Designing an antibody Fv against a halobacterial HicA toxin

This site on the HicA toxin, from a toxin-antitoxin system of Halobacteria, poses a problem of mixed chemistry. Greasy methionines lie among polar and basic side chains, and the chain ends in an acidic tail. A binder has to cover nonpolar surface while making up for the water it strips from charged groups. All structures and binding effects described here are predictions from computer-generated interfaces, with no measurements behind them.

The target sequence: MPEPLRAKSGELTVDEILAAVREGRRVLVEAEMMGSVHEVSLRHDGTTFYCDTPTTLHKHEDEEGMRNCILKMGYARDEE

The starting Fv: VH: DVQLQESGPGLVKPSQSLSLTCSVTGYSSTSRVLWNWIRQFPGNKLEWMGYITYSGRTVYNPSLKNRVSITRDTSKNQFFLKLNSVTAEDTARYYCTRKIAFDIYWGQGTLVTVSA VL: DIVMTQSQKFMSTSVGDRVSITCKASQNDVEMVAWYQQKPGQSPKLLIYSATQRFTGVPDRFTGSGSGTDFTLTINNMKSEDLADYFCQQLHQIPDTFGAGTKLELK

Backbone model:
């Protein structure tokens, strides 16, 4: 099992995160929301993309849904 | 303190294009920002129209069927809405918003009436 | 598209009441839900994010609850300044759809 890839929000691009999760690697993002810091686990099990937050588990059936989740939540730096 | 101000013509004729500008002041740039357009119809129904990202990537509401485009001019801290082939059903108050995760700032909105 | 249904368009209430406004999603596992307050002549203001979390500066009489498909905004000890339109929004799936709104009115 590959080691999780750890990052703060904005350290990785959305494409870097997606590339890692497509290979089966977990990405752990340290995110600050409303004054609290928490860890989000981003992963793909071969079928489903997951955004696993401290309060909820978000599922996306395709990469575009996962991309939009990553961008909306501010986990990634957006670059071309 | 972030400020957003919508501007553009308040009256547009059917079949023409609606064009709006959102001018942004009082913020520092971040690669996590989403710039949205949201409209509110008579009767108060809200519709998300789309966003443009820091790098210029766009995501649109499919219900607008490729009539919408969102662009930006980073040198002026502005982003723009263009809606083609308008009808009376596009009459609404148009808001621009700045969103970073759940932190969202709304403009005051500008009324656009589509009428002959 | 995910449809967010606010089944009550109007709700009559009195100052001091406990008021619950509901929102139902058309599919399961919708967890990114926001609640907005809109007073006449103003833009919407965020009250609740992630279904249950109060936005900065929102009074603690506002609470969000629910998960999956059924979401509720509750106002405890309703005040006259709380008379407004209330909208839910899901941010789980593009397009980010809103409920049709619930207007609180005095009895």
């Amino acid at each position: 099992m590959p080691e999780p890839l750890r990052a703060k929000s904005g350290e990785l691009t959305v494409d870097e995160i997606l590339a890692a999760v497509r290979e089966g690697r977990r990405v752990l993002v340290e995110a600050e929301m409303m004054g609290s810091v928490h860890e989000v686990s981003l992963r793909h099990d071969g079928t489903t993309f997951y955004c696993d937050t401290p309060t909820t588990l978000h599922k996306h059936e395709d990469e575009e849904g996962m991309r939009n989740c990553i961008l909306k939540m501010g986990y990634a730096r957006d670059e071309e | 303190d972030v400020q957003l101000q919508e501007s553009g013509p308040g009256l547009v004729k059917p079949s023409q294009s609606l064009s709006l500008t959102c001018s942004v002041t009082g913020y520092s740039s971040t690669s996590r920002v989403l710039w949205n357009w949201i409209r509110q119809f008579p009767g108060n129904k809200l519709e998300w129209m789309g966003y443009i990202t820091y790098s210029g990537r766009t995501v649109y509401n499919p219900s607008l069927k490729n009539r919408v485009s969102i662009t930006r001019d980073t040198s002026k801290n502005q982003f723009f809405l263009k809606l083609n082939s308008v009808t009376a059903e596009d009459t609404a108050r148009y808001y621009c918003t700045r969103k970073i995760a759940f932190d969202i700032y709304w403009g005051q909105g500008t009324l656009v009436t589509v009428s002959a | 598209d995910i449809v967010m249904t606010q089944s009550q368009k109007f709700m009559s209430t009195s100052v001091g009441d406990r008021v619950s406004i509901t929102c139902k999603a058309s599919q399961n596992d919708v967890e990114m839900v926001a609640w907005y307050q809109q007073k006449p002549g103003q833009s919407p203001k965020l009250l609740i994010y992630s279904a249950t979390q109060r936005f900065t500066g929102v009074p603690d009489r506002f609470t969000g609850s629910g998960s999956g498909t059924d979401f509720t905004l509750t106002i405890n000890n309703m005040k006259s300044e709380d008379l407004a339109d209330y909208f839910c929004q899901q941010l789980h799936q593009i397009p980010d759809t809103f409920g049709a709104g619930t207007k609180l009115e005095l009895k």

Numbering is sequential along each chain and follows no antibody scheme.

Round 1. The replacement is heavy-chain F102Y, in CDR-H3, where the phenylalanine rests against target M33 and M73. The predicted direction for binding is upward, and this design becomes the running best. The tyrosine keeps both methionines and also reaches target M34. Next door, heavy-chain A101 gains a backbone hydrogen bond with target K72, although heavy-chain S31 loses one with target D78. Tyrosine probably suits this spot because it preserves an aromatic face for the methionines while extending the side chain's reach.

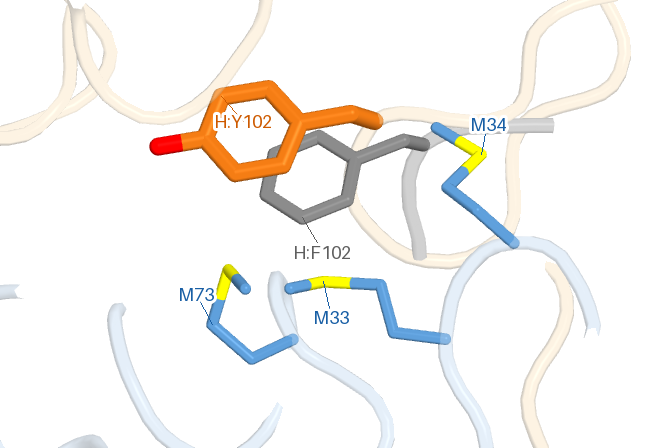
Heavy-chain F102Y beside target M33, M34 and M73, with the old side chain gray, the new one orange and the target residues blue. Only one of the repeated predictions is pictured each time, with dashes for its possible hydrogen bonds; the description keeps to bonds found in a majority of the models.

Round 2. Heavy-chain L34V comes with light-chain L91S. Both leucines lie against target K72, and the light-chain one also hydrogen-bonds to it through the backbone. As modeled, the pair appears to impair binding, so it is dropped. The serine keeps the backbone bond without the packing, and the valine only grazes the lysine. Shortening both side chains may leave the hydrocarbon stem of target K72 less well covered, though neither replacement is tested alone.

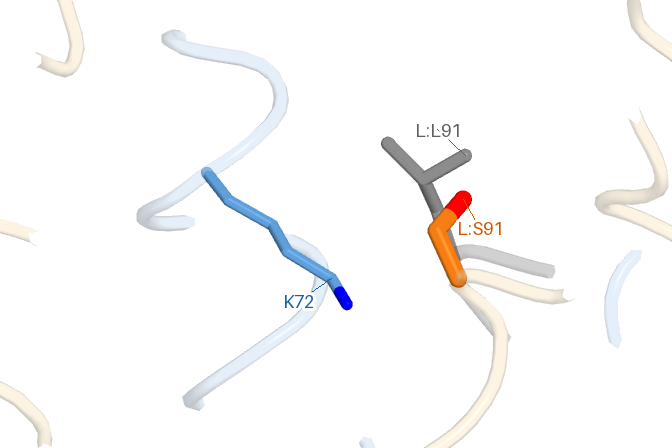
Light-chain L91S beside target K72.

Round 3. Heavy-chain R57Q/Y102D is combined with light-chain F55V. The arginine forms a salt bridge with target D78 while sitting near the like charge of target R67. The tyrosine covers target M33, M34 and M73, and the phenylalanine meets target M34. Should these replacements be adopted, the target is expected to be held more weakly, so the running best stands. All three new side chains make only glancing contact. Losing a salt bridge and two aromatic rings, while placing a carboxylate beside methionines, plausibly outweighs any relief from charge repulsion.

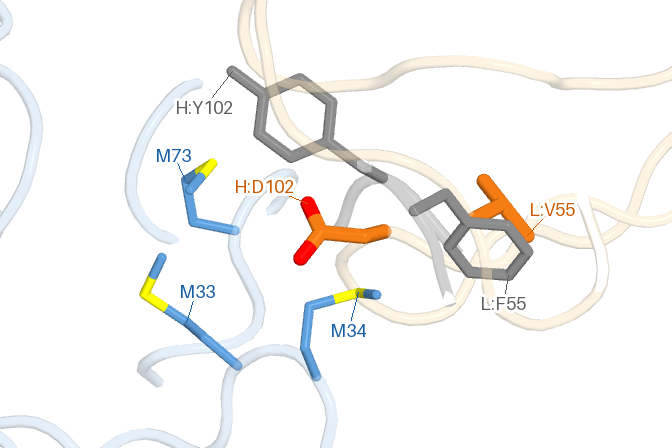
Heavy-chain Y102D and light-chain F55V with target M33, M34 and M73.

Round 4. Light-chain E31T/Q53N alters CDR-L1 and CDR-L2, where the glutamate touches target T56 and the glutamine touches target T55. This yields a binder predicted to grip the target more firmly than the running best, and both replacements carry forward. The threonine keeps its predecessor's contact and adds packing and a hydrogen bond to target H58. The asparagine adds a hydrogen bond to target T55. Shorter polar side chains seem to meet this strand and its adjoining loop at a better distance, but the credit cannot be divided between them.

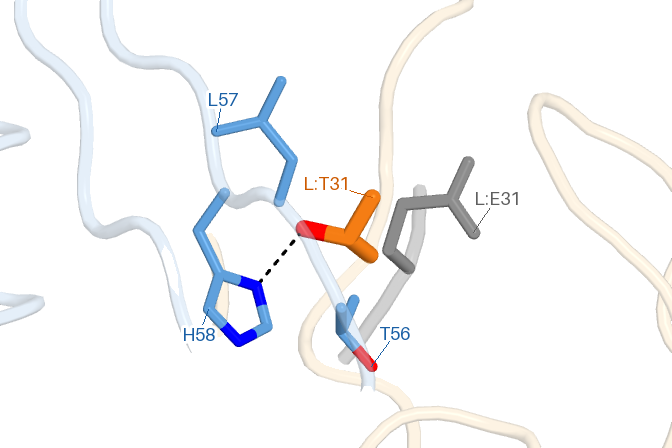
Light-chain E31T alongside target T56, L57 and H58.

Round 5. Heavy-chain R32I/L34W changes two CDR-H1 residues. The arginine lies across target S9, G10 and G74 and hydrogen-bonds to the backbone of the last, while the leucine contacts target K72. Predicted binding moves sharply downward, and the pair is discarded. The tryptophan packs against target L71 and K72 and bonds to the former's backbone, but the isoleucine finds no lasting partner. Heavy-chain S31 and S55 also lose backbone bonds to target D78. Removing the arginine while adding a bulky ring may unsettle the loops that hold the tail.

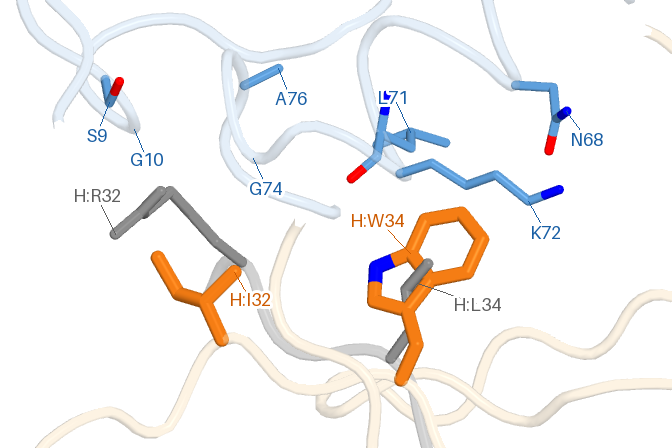
Heavy-chain R32I/L34W among target residues including S9, G10, L71, K72 and G74.

Round 6. Heavy-chain L34M is paired with light-chain M32E. The leucine touches target K72, and the original methionine nestles among target H58, C69, K72 and M73. In the model this combination appears to impair binding severely, and it is not kept. The new heavy-chain methionine reaches target L71 and K72, whereas the glutamate retains only target H58. The likelier cost is putting a charge into a largely nonpolar niche, although the two effects are not separated.

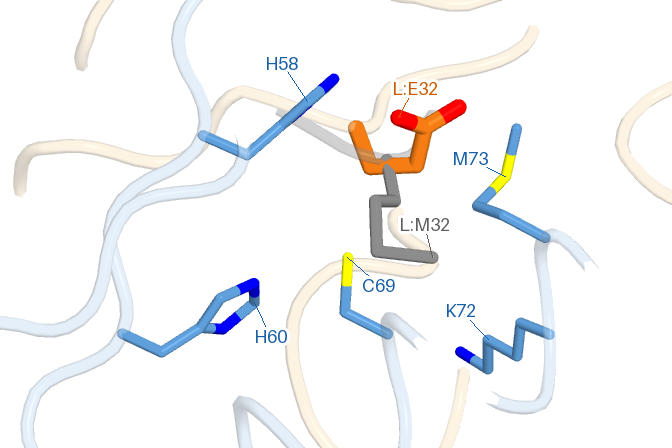
Light-chain M32E with target H58, H60, C69, K72 and M73.

Round 7. Heavy-chain Y51D/G56K falls in CDR-H2, where the tyrosine leans on target K72 and the glycine brushes target D78. With these replacements the target is predicted to be held more weakly, so neither carries forward. Neither new residue makes a steady contact, and heavy-chain Y102 loses target M34. An aspartate near a lysine might suggest a salt bridge, but this one is probably too short to span the gap that the ring fills.

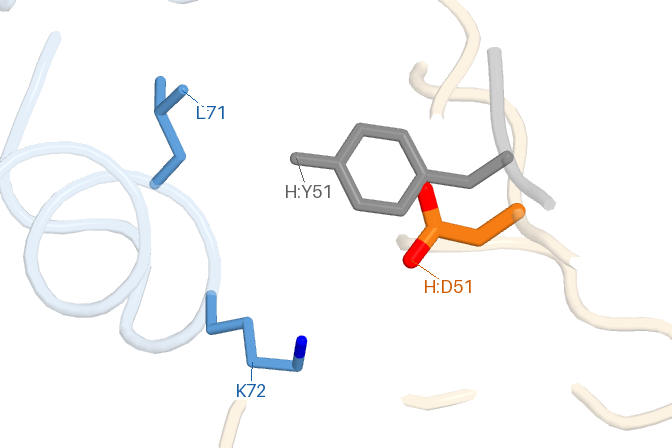
Heavy-chain Y51D with target L71 and K72.

Round 8. Light-chain S50Q lengthens a CDR-L2 residue that only skims target T56, H58 and M73. The resulting binder is predicted to grip about as firmly as the running best, and the serine stays. The glutamine hydrogen-bonds to target H58 and packs against it and target M73, while light-chain N53 loses its packing against target T55. The gains may be offset by that loss and by the cost of immobilizing a flexible side chain.

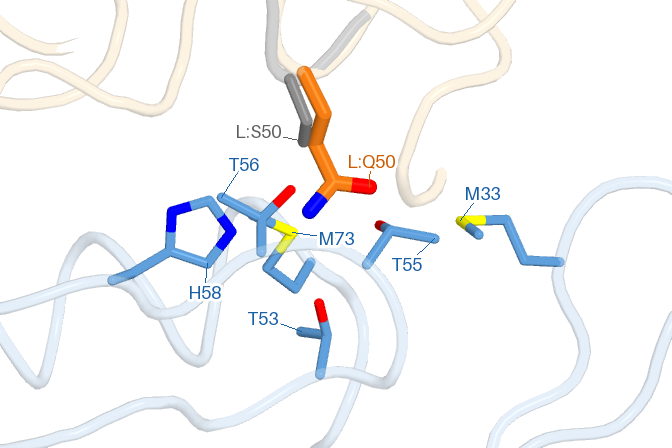
Light-chain S50Q near target residues including T55, T56, H58 and M73.

Round 9. Heavy-chain S31T/Y54L faces the tail. The serine touches target R77 and shares a backbone-to-backbone hydrogen bond with target D78, which the tyrosine scarcely reaches. Predicted binding moves in neither direction to any clear extent, leaving the running best in place. The threonine preserves the backbone bond, and the leucine bonds to target D78 through its own backbone. Main-chain contacts can survive a change of side chain, which may explain the tolerance.

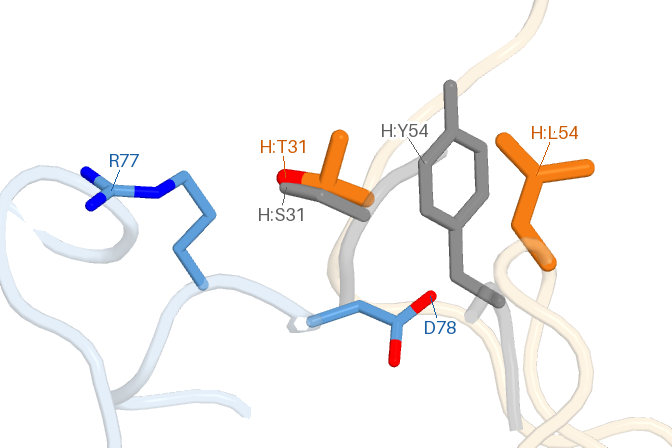
Heavy-chain S31T/Y54L beside target R77 and D78.

Round 10. Heavy-chain S31K joins light-chain M32K/Q93S. The serine engages target R77 and D78, the methionine sits among target H58, C69, K72 and M73, and the glutamine lightly touches target N68. When modeled, the set appears to impair binding greatly, and it is dropped. No reliable bound arrangement emerges, so the new contacts cannot be described. One possibility is that the added lysines are repelled by target K72 and R77, compounding the loss of the methionine's packing.

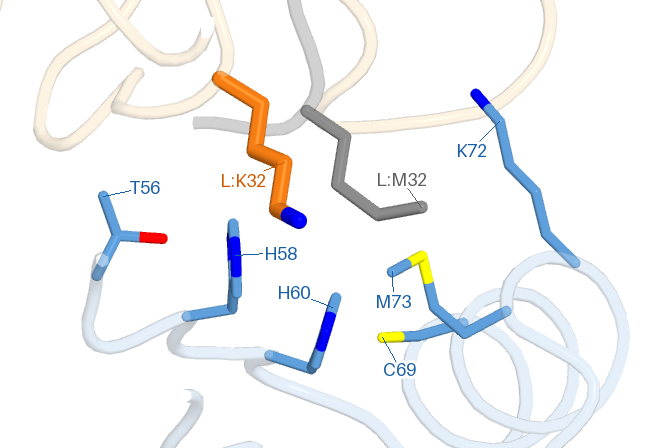
Light-chain M32K with target residues including H58, C69, K72 and M73.

Round 11. Heavy-chain R32K keeps the positive charge of the arginine that spans target S9, G10 and G74 and bonds to the last one's backbone. Should it be adopted, the predicted hold on the target will be weaker, so the arginine remains. The lysine hydrogen-bonds to target S9 and still touches target G74, but lacks the backbone bond and the contact with target G10. Charge alone seems insufficient here: arginine's flat guanidinium group offers more surface and more hydrogen-bonding directions.

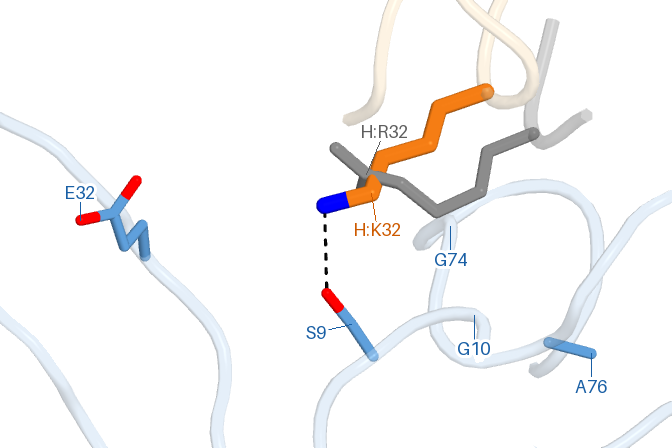
Heavy-chain R32K with target S9, G10, E32, G74 and A76.

Round 12. Light-chain I94L moves the branch point of a CDR-L3 side chain that rests on target N68. It yields a binder computed to grip more firmly, which becomes the running best. The leucine touches the same asparagine, and the new contacts arise elsewhere: heavy-chain R32, S55 and K99 meet target A76, E80 and K72, respectively. The altered shape may let the Fv settle differently, but the local contacts do not explain the gain.

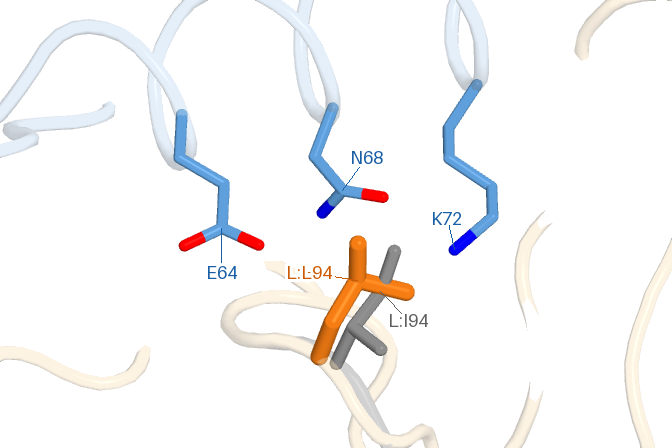
Light-chain I94L beside target E64, N68 and K72.

Round 13. Light-chain F55A removes a CDR-L2 ring that has no persistent target contact in the running best. The computed direction for binding is downward, and the design is set aside. The alanine just brushes target M34, while heavy-chain R32 loses target A76 and heavy-chain K99 loses target K72. The effect looks indirect, perhaps reflecting how the ring supports neighboring loops in this particular sequence.

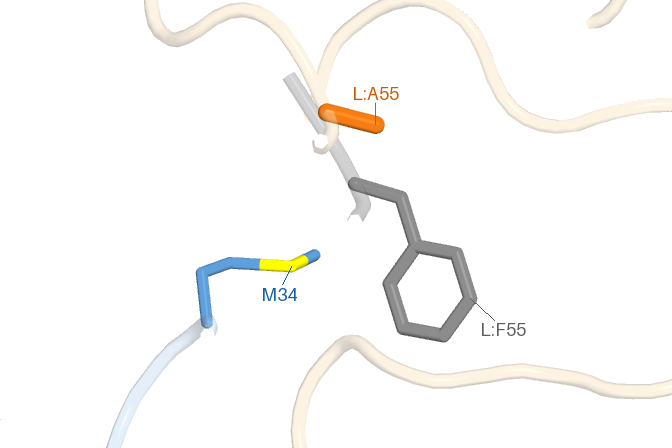
Light-chain F55A near target M34.

Round 14. Heavy-chain T30N accompanies light-chain F55A/L91D. The threonine and phenylalanine have no steady target partners, while the leucine lies against target K72 and bonds through its backbone to target N68. The modeled combination appears to enhance binding, and all three replacements enter the running best. The aspartate keeps both of the leucine's contacts, and the other two new residues make none that lasts. A negative charge near target K72 could help, but no new salt bridge is seen and the contacts leave the gain unexplained. A replacement that is unfavorable alone, as light-chain F55A is, can still belong to a favorable set.

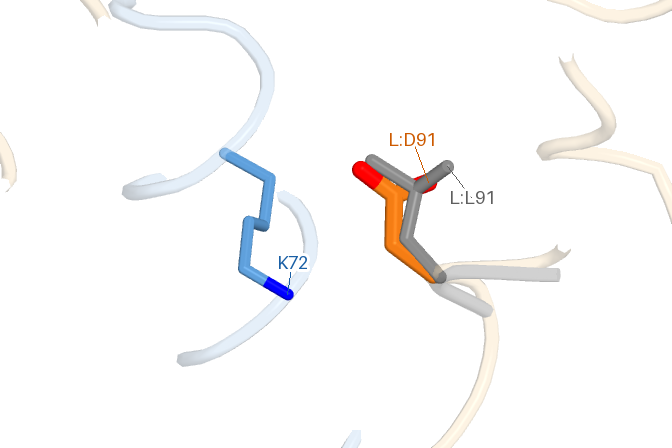
Light-chain L91D beside target K72.

Round 15. Heavy-chain S29N changes a CDR-H1 serine that makes no sustained contact with the target. If it is adopted, the target is expected to be held about equally tightly, so the running best is unchanged. The asparagine also finds no partner, and exchanging small polar residues outside the contact surface probably matters little.

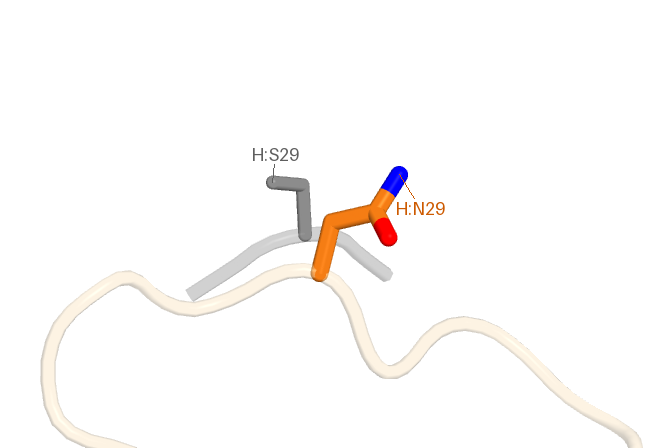
Heavy-chain S29N, with no target residue close enough to draw.

Round 16. Light-chain V30I enlarges a CDR-L1 valine that has no stable target contact. This gives a binder predicted to grip about as firmly as the running best, and the valine is retained. The isoleucine likewise stays off the target, so its extra carbon presumably has nothing there to cover.

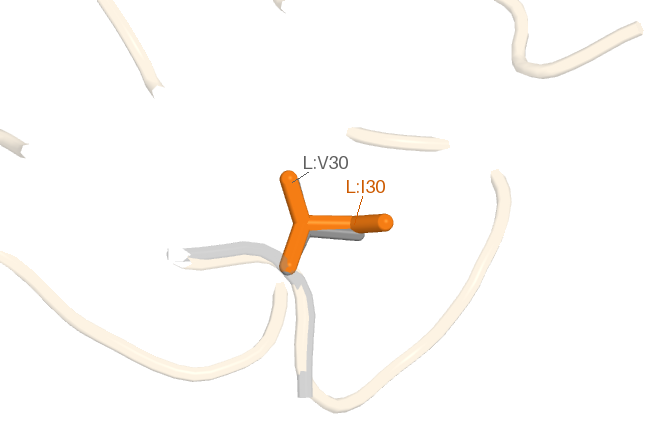
Light-chain V30I, with no target residue near enough to show.

The overall best is the design from round 14, which carries heavy-chain T30N/F102Y and light-chain E31T/Q53N/F55A/L91D/I94L. It is predicted to bind far better than the starting Fv, and its interface is modeled with confidence.

Its sequences: VH: DVQLQESGPGLVKPSQSLSLTCSVTGYSSNSRVLWNWIRQFPGNKLEWMGYITYSGRTVYNPSLKNRVSITRDTSKNQFFLKLNSVTAEDTARYYCTRKIAYDIYWGQGTLVTVSA VL: DIVMTQSQKFMSTSVGDRVSITCKASQNDVTMVAWYQQKPGQSPKLLIYSATNRATGVPDRFTGSGSGTDFTLTINNMKSEDLADYFCQQDHQLPDTFGAGTKLELK

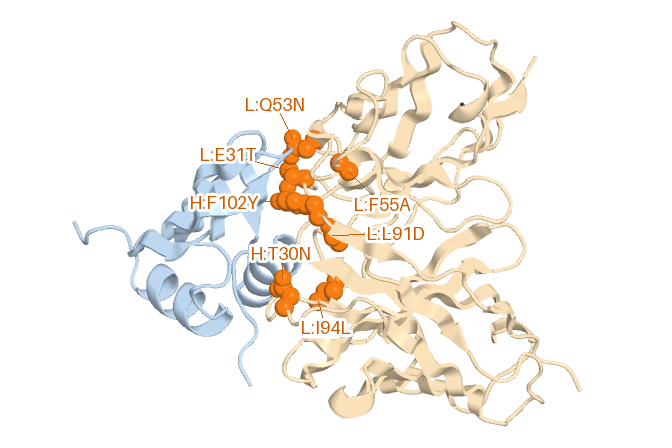
The whole final complex, with the target pale blue, the binder pale orange and the side chains that differ from the start as orange spheres.

The predictions favor a binder built around target K72 and M73. That means an aromatic residue at heavy-chain 102, preferably tyrosine, and a flexible nonpolar methionine at light-chain 32. Heavy-chain L34 and Y51 and light-chain D91 pack around the lysine, while light-chain D96 pairs with its charge. Light-chain L94 is preferred over isoleucine against target N68.

Around this center, the predictions favor well-placed hydrogen bonds. The short polar light-chain T31 and N53 meet target H58 and T55, and heavy-chain R32 reaches the backbone of target G74. Heavy-chain S31, T53 and S55 hydrogen-bond to target D78, with heavy-chain R57 adding a salt bridge.

The changes to avoid are replacing heavy-chain R32, even with lysine, charging light-chain 32, trading the rings at heavy-chain 51 or 102 for aspartate, and resizing heavy-chain L34. Only the first of these is tested alone, so the other cautions rest on combined replacements and are less certain.